Biochemist: The target is a PadR family transcriptional regulator from Pseudonocardiaceae: MLGPKLTPLALMVLELLTERELHPYEMRQLLLERRRDRHVKITPGSLYRTVERLAEDGLIEVVETSRAGRRPERTVYMVTEAGSDGYAEQLREMLAIPADEYPQFPAVLACVHYLSKEDALTGLNQRRMQLEAGVAAYDAVIERLGKGEAPPVFWIDVQYRQAMQLAELRWVEQTIDDLTWDRLDWPAGEER

The starting binder is a nanobody, numbered sequentially along its chain: QVQLQESGGGLVQAGGSLRLSCAASGNIRLIMAMGWYRQAPGKERELVASIFGRGRTYYADSVKGRFTISRDNAKNTVYLQMNSLKPEDTAVYYCAAASDPLRFFLLKDDNDSGYWGQGTQVTVSS

Predicted complex (target, then binder):
Amino acid sequence: MLGPKLTPLALMVLELLTERELHPYEMRQLLLERRRDRHVKITPGSLYRTVERLAEDGLIEVVETSRAGRRPERTVYMVTEAGSDGYAEQLREMLAIPADEYPQFPAVLACVHYLSKEDALTGLNQRRMQLEAGVAAYDAVIERLGKGEAPPVFWIDVQYRQAMQLAELRWVEQTIDDLTWDRLDWPAGEER
Amino acid sequence: QVQLQESGGGLVQAGGSLRLSCAASGNIRLIMAMGWYRQAPGKERELVASIFGRGRTYYADSVKGRFTISRDNAKNTVYLQMNSLKPEDTAVYYCAAASDPLRFFLLKDDNDSGYWGQGTQVTVSS
């Protein structure tokens, strides 16, 4: 009944192939142009492995488009019916059911007491500046999208990403404030 | 490089019909959204219709129910069937293409987000 579980990169490759037959290098070009690198790490190796896995699972297939000749070894893929059905099913499931994601920052925070208060404040202040820059970058993207009057459904992921960066920024700002005014106790005497 | 070649414009009486065509050539595998903008004299460019993905469509409110966009993938050609034409539909109609629907909408203010045809005049007389 359910198709194979898809990685985020596999989901996005299937999305492209529901639209048009493509070469892997065309897939990479489109993923980058659509700024899918905001959501997944895209390397030639990971893309090739993903395409290979999708083909092995019967979700995509090779289209014979030309003989060898003018362009060496071009492989064009198309989505199968199973691939289209699996894409839709996985999209619904992934939207509804949170995945186990293991972001680095909470893990670092679990260990941050090992640092001196001074080092923690220095690191948190640097992080704050990076988050401020990231929020500003999303403001610029959202402004450009607004000028085109694109319906929000086509860029709701951008809204989500900025909202999450803002939430982290607020937490970091509050924590810096709590450390600065001694509302958060810190282990004494440790030097690292 | 993508080239877009339009045809089908002309003069028609109010209530009449026209069919515009736009053939794409070049690096067409990278084009996932195609459609039409129009610009009437003294007005800003406006979206008319787009087709993308496996045939999903979007229409401006001013043309819904009267205009139909369609695509022939074998010919890499997009058609705009314009029915029940009104004098207000008089404009230069531009075929446009982009790598996805979002980039197609960005063409309203950013010519470099995609590709444009030369434009074809549609004139609707009262």

Structural biologist: All structures and binding effects here are computed by a prediction model, not measured in a laboratory.

Biochemist: In the binder's CDR3, Ser99 hydrogen-bonds to target Glu33 and Arg34, and Asp109 touches target Lys147. Are S99H and D109L together likely to harm binding?

Structural biologist: No, they are predicted to help, and this variant becomes the reference. His99 keeps the Glu33 bond and adds target Leu30, while Leu109 lies against target Arg144, Lys147 and Gly148. Either larger contact surface could explain the gain.

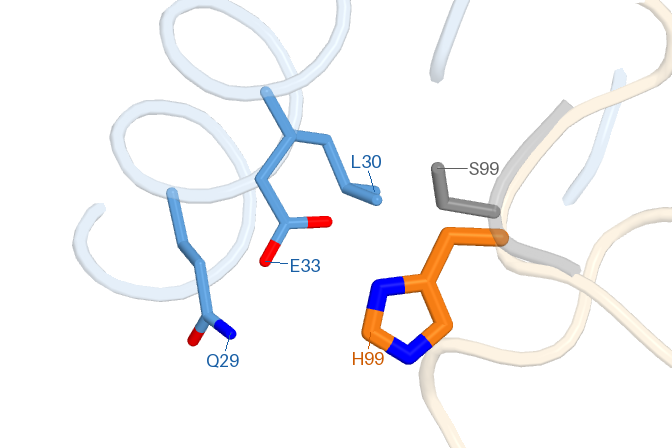
S99H beside target Gln29, Leu30 and Glu33, with the old side chain gray, the new one orange and target residues blue. Dashes in these pictures mark polar contacts in a single prediction; the text follows the consensus of the predictions, so the two can differ.

Biochemist: Pro101 in CDR3 rests on target Phe154. Is the P101I variant a worse binder than the reference?

Structural biologist: No, it is modelled as better and becomes the reference. Ile101 touches the same residue, so the contacts alone don't explain it; a branched hydrocarbon may fit the ring more closely.

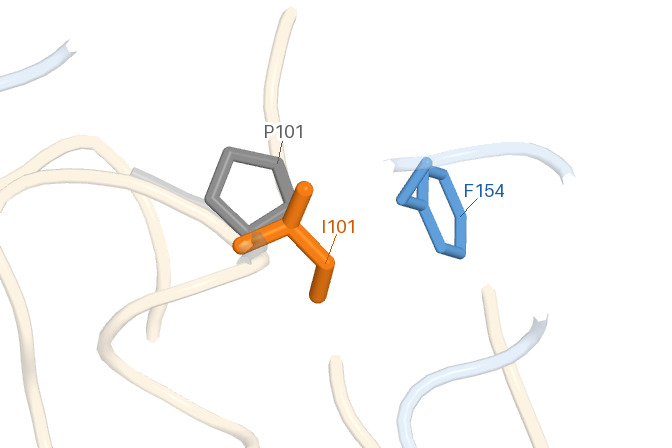
P101I beside target Phe154.

Biochemist: In CDR3, Asn111 has no lasting contact and Ser113 grazes target Arg144. Would N111P with S113I strengthen the grip?

Structural biologist: No, predicted binding stays roughly level, so neither is kept. Neither new residue settles against the target.

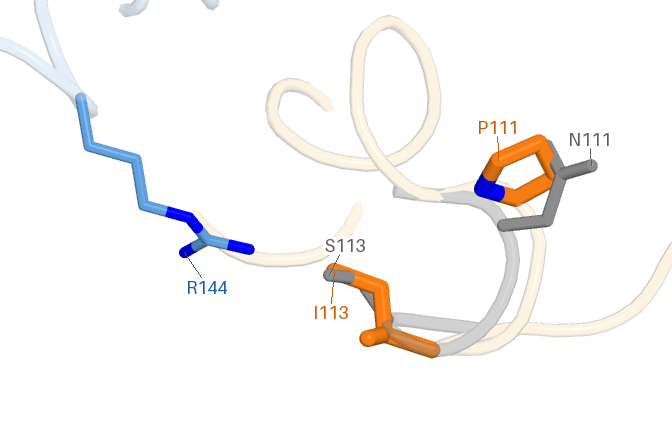
S113I and N111P, with target Arg144.

Biochemist: Binder Leu30 in CDR1 packs against target Glu26, Gln29 and Leu30, and Tyr58 in CDR2 against Pro151. His99 bonds to target Glu33, and Lys108 in CDR3 pairs with Glu149. What is the net effect of L30S, Y58K, H99S and K108R?

Structural biologist: A large predicted loss. Ser99 and Arg108 keep those polar links, but Ser30 and Lys58 only brush the target. Lost hydrophobic packing is a plausible cause, though no swap is isolated.

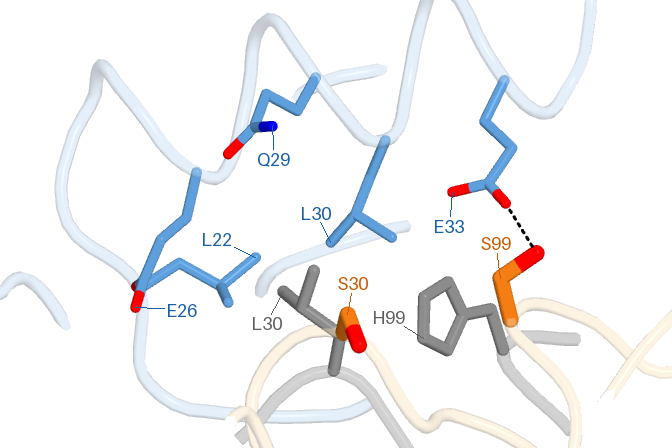
H99S and L30S, with target Leu22, Glu26, Gln29, Leu30 and Glu33.

Biochemist: Met32 in CDR1 sits against target Arg20 and Leu22, His99 and Arg103 in CDR3 meet Glu33, and Leu109 covers Arg144, Lys147 and Gly148. Should I expect M32F, H99S, R103N and L109D to boost binding?

Structural biologist: No, expect a steep decline. Phe32 reaches more target residues and Asn103 bonds to the Glu33 backbone, but Ser99 loses its Glu33 hydrogen bond and Asp109 retains only Lys147. Undoing both earlier swaps may outweigh the additions, or the ring may fit poorly.

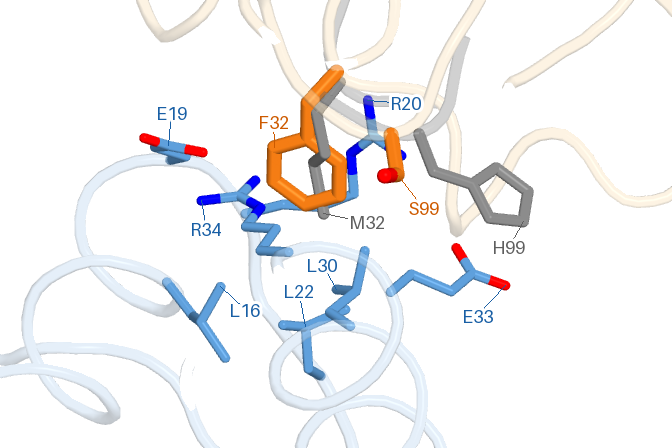
M32F and H99S, with target Glu19, Arg20, Leu22, Leu30, Glu33 and Arg34.

Biochemist: Arg56 in CDR2 and Leu107 and Asp112 in CDR3 make no consistent contact, and Ser113 skims target Arg144. Is R56I with L107N, D112E and S113I an upgrade?

Structural biologist: Yes, a predicted upgrade, and all four enter the reference. Their contacts are essentially unchanged and offer no explanation. An indirect effect on loop shape is possible.

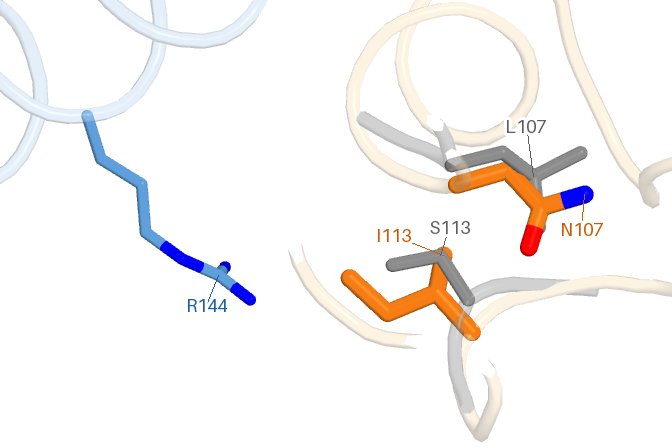
S113I and L107N, with target Arg144.

Biochemist: Binder Leu30 lies on target Glu26, Gln29 and Leu30, and Met32 on Arg20 and Leu22. Are L30S and M32Y likely to be harmful?

Structural biologist: Yes, the predicted harm is severe. Ser30 hardly reaches the target, and Tyr32 shifts to its Arg34. Together they seem to give up CDR1's hold on the two target leucines.

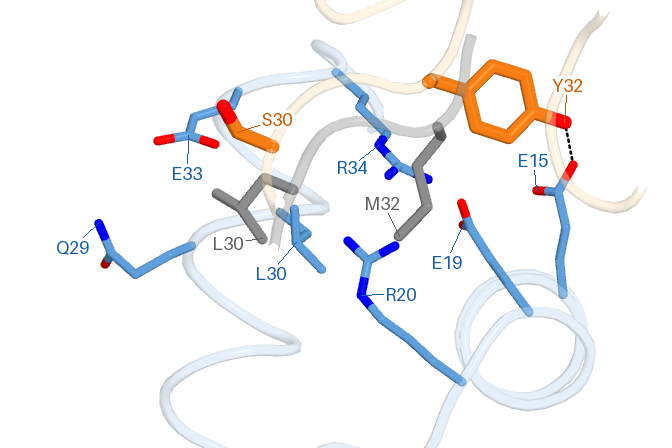
M32Y and L30S, with target Glu19, Arg20, Gln29, Leu30, Glu33 and Arg34.

Biochemist: Phe105 in CDR3 contacts target Ala150, Pro151 and Phe154. Is the F105I variant worse than the reference?

Structural biologist: Yes, it is computed to be worse. Ile105 misses Pro151, and binder Leu102 and Leu106 lose touch with target Leu145 and Arg144, respectively. The broad ring probably spans this hydrophobic patch better and helps seat the loop.

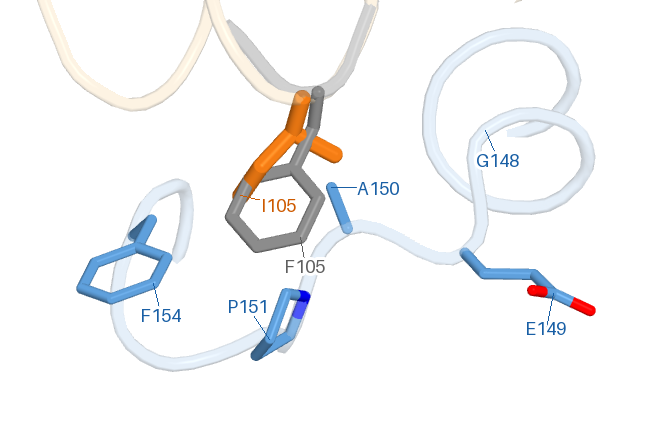
F105I beside target Ala150, Pro151 and Phe154.

Biochemist: Met32 touches target Arg20 and Leu22, Tyr58 touches Pro151 and Phe154, Ile101 meets Phe154, and Leu109 spans Arg144, Lys147 and Gly148. Would M32E, Y58N, I101Y and L109D tighten the grip?

Structural biologist: No, the modelled grip weakens greatly. Glu32 forms a salt bridge with target Arg34 but approaches the negative Glu19. Tyr101 bonds to the Phe154 backbone, while Asn58 loses Phe154 and Asp109 nearly disengages. The new polar links apparently cannot replace the lost packing.

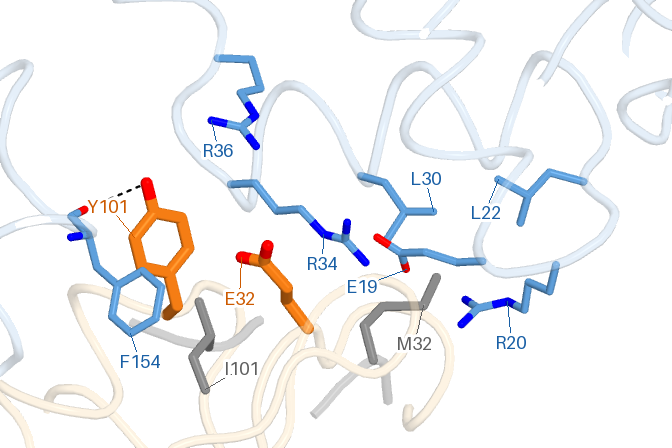
M32E and I101Y, with target Glu19, Arg20, Leu22, Arg34 and Phe154.

Biochemist: His99 leans on target Leu30 and hydrogen-bonds to Glu33. What is the net effect of H99K?

Structural biologist: A net loss in predicted binding. Lys99 makes a salt bridge with Glu33 but leaves target Leu30. Histidine may suit this spot because its ring can both pack and hydrogen-bond.

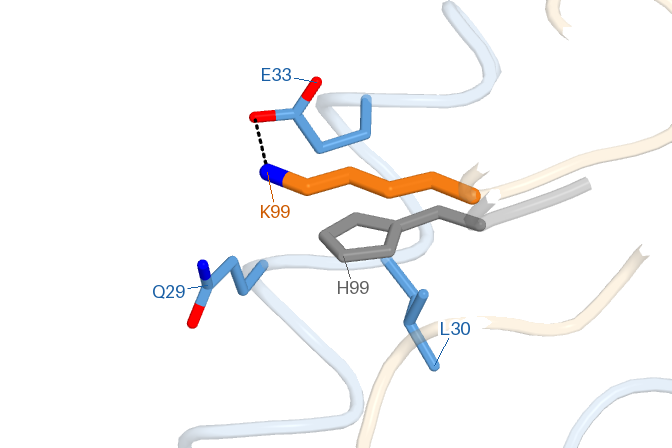
H99K beside target Gln29, Leu30 and Glu33.

Biochemist: Phe52 in CDR2 and Ile101 both touch target Phe154, Leu109 covers Arg144, Lys147 and Gly148, and Ile113 brushes Arg144. Should I expect a boost from F52I, I101P, L109Y and I113L?

Structural biologist: No, expect a sharp drop. Ile52 and Pro101 still meet Phe154, Leu113 stays marginal, and Tyr109 trades Arg144 for a bond to the Lys147 backbone. Restoring proline probably contributes, given the earlier single swap there.

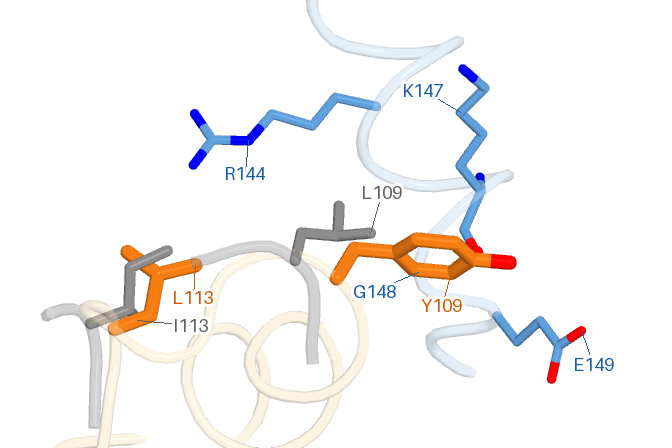
L109Y and I113L, with target Arg144, Lys147, Gly148 and Glu149.

Biochemist: Ile31 in CDR1 just reaches target Arg20. Is I31L an upgrade?

Structural biologist: No, it is a sideways move in the prediction and is not kept. Leu31 has no stable contact, but there was probably little to lose.

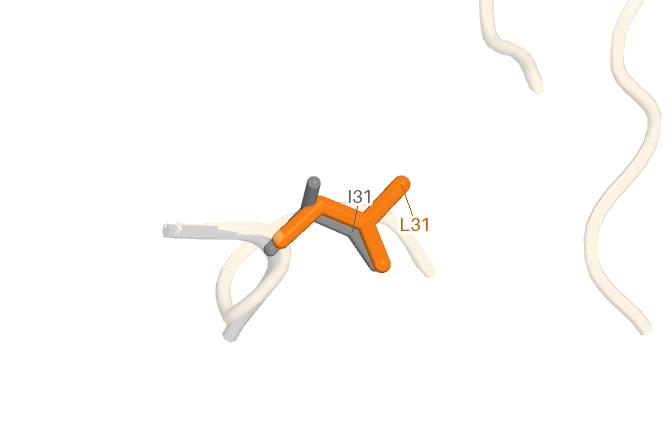
I31L, with no target residue near enough to draw.

Biochemist: Lys108 rests on target Gly148 and forms a salt bridge with Glu149. Is K108S likely to be harmful?

Structural biologist: No, it is predicted to be neutral, and the reference stands. Ser108 only skims Gly148 and the bridge disappears. That charge pair seems dispensable, perhaps because water competes for both partners.

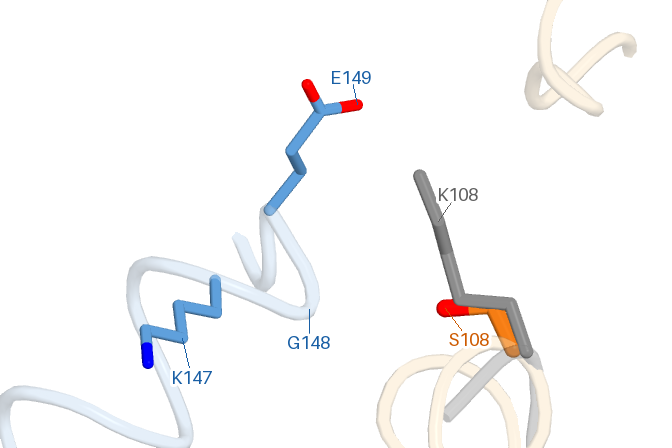
K108S beside target Lys147, Gly148 and Glu149.

Biochemist: Ile31 grazes target Arg20, Met32 meets Arg20 and Leu22, Ile101 touches Phe154, and Leu106 in CDR3 contacts Arg144 and Leu145. Is the variant with I31T, M32H, I101V and L106F a worse binder?

Structural biologist: Yes, far worse in the model. His32 leaves its old partners to hydrogen-bond with target Glu19, and binder Phe105 loses target Phe154. The other swapped positions keep their partners. Poorer hydrophobic fit is plausible, but the blame cannot be assigned.

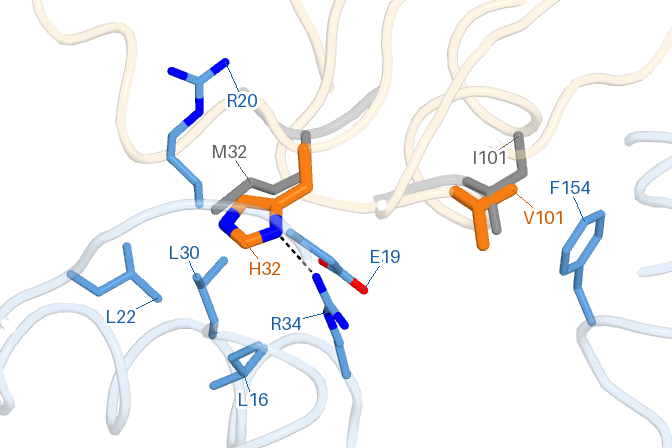
M32H and I101V, with target Glu19, Arg20, Leu22 and Phe154.

Biochemist: Leu109 lies along target Arg144, Lys147 and Gly148. Would L109G strengthen the grip?

Structural biologist: No, it weakens the predicted grip. Gly109 holds none of those contacts. Leucine probably packs against the hydrocarbon stems of the charged residues, and glycine may also loosen the loop.

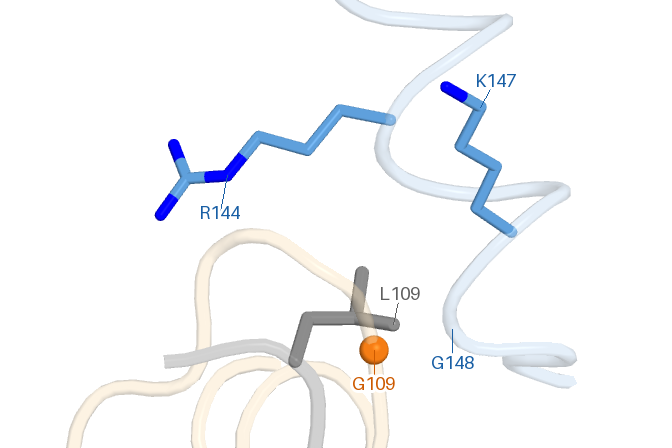
L109G beside target Arg144, Lys147 and Gly148.

Biochemist: Phe52 touches target Phe154, and Leu106 touches Arg144 and Leu145. What is the net effect of F52M with L106F?

Structural biologist: A heavy computed loss. Both keep their partners, so the contacts leave it unexplained. Losing an aromatic pairing at 52 or crowding at 106 would each fit the earlier variants.

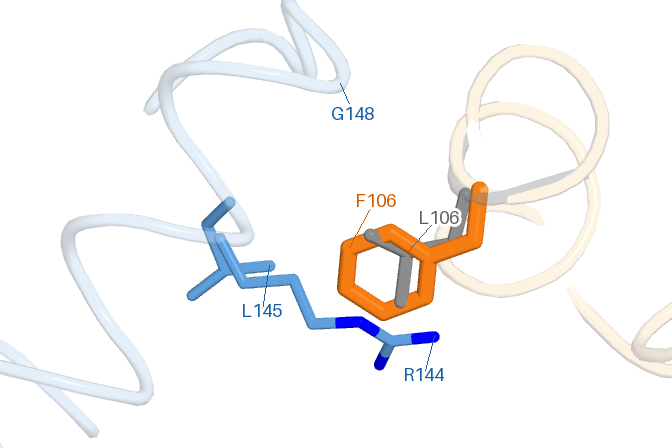
L106F beside target Arg144, Leu145 and Gly148.

Biochemist: Ile28 in CDR1 brushes target Arg20, while Lys108 meets Gly148 and pairs with Glu149. Should I expect I28W and K108H to boost binding?

Structural biologist: No, expect a decline. Trp28 settles against Arg20, and His108 keeps Gly148 without the salt bridge. Serine lost that bridge at no apparent cost, so one of the new rings may fit awkwardly.

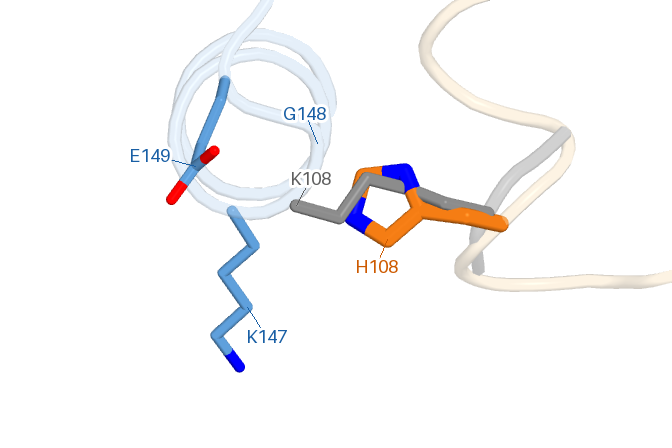
K108H beside target Lys147, Gly148 and Glu149.

Biochemist: Which design is best overall?

Structural biologist: The reference carrying R56I, S99H, P101I, L107N, D109L, D112E and S113I. It is predicted to bind far better than the start, with a confidently modelled interface: QVQLQESGGGLVQAGGSLRLSCAASGNIRLIMAMGWYRQAPGKERELVASIFGRGITYYADSVKGRFTISRDNAKNTVYLQMNSLKPEDTAVYYCAAAHDILRFFLNKLDNEIGYWGQGTQVTVSS

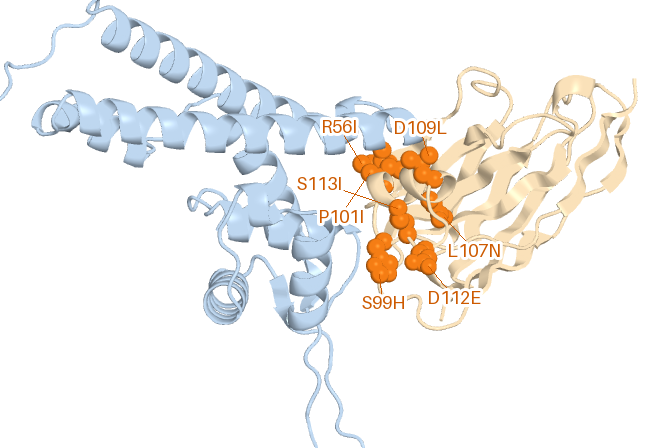
The final complex, with the target pale blue, the binder pale orange and changed side chains as orange spheres.

Biochemist: What does this target want from a binder?

Structural biologist: The predictions favor well-fitted hydrophobic packing. Single swaps support isoleucine at binder position 101 against target Phe154, an aromatic ring at 105 over Ala150, Pro151 and Phe154, and leucine at 109 along Arg144, Lys147 and Gly148. They also support histidine at 99, between target Leu30 and Glu33.

Combined swaps suggest, less firmly, keeping binder Leu30 and Met32 on the target's Leu30 and Leu22, Phe52 and Tyr58 around its Phe154, and Leu106 on its Leu145. Binder positions 31 and 108 tolerate at least some change.

The predictions discourage shrinking the packing residues, trading their contacts for salt bridges or hydrogen bonds, and assuming that a bigger ring will fit better.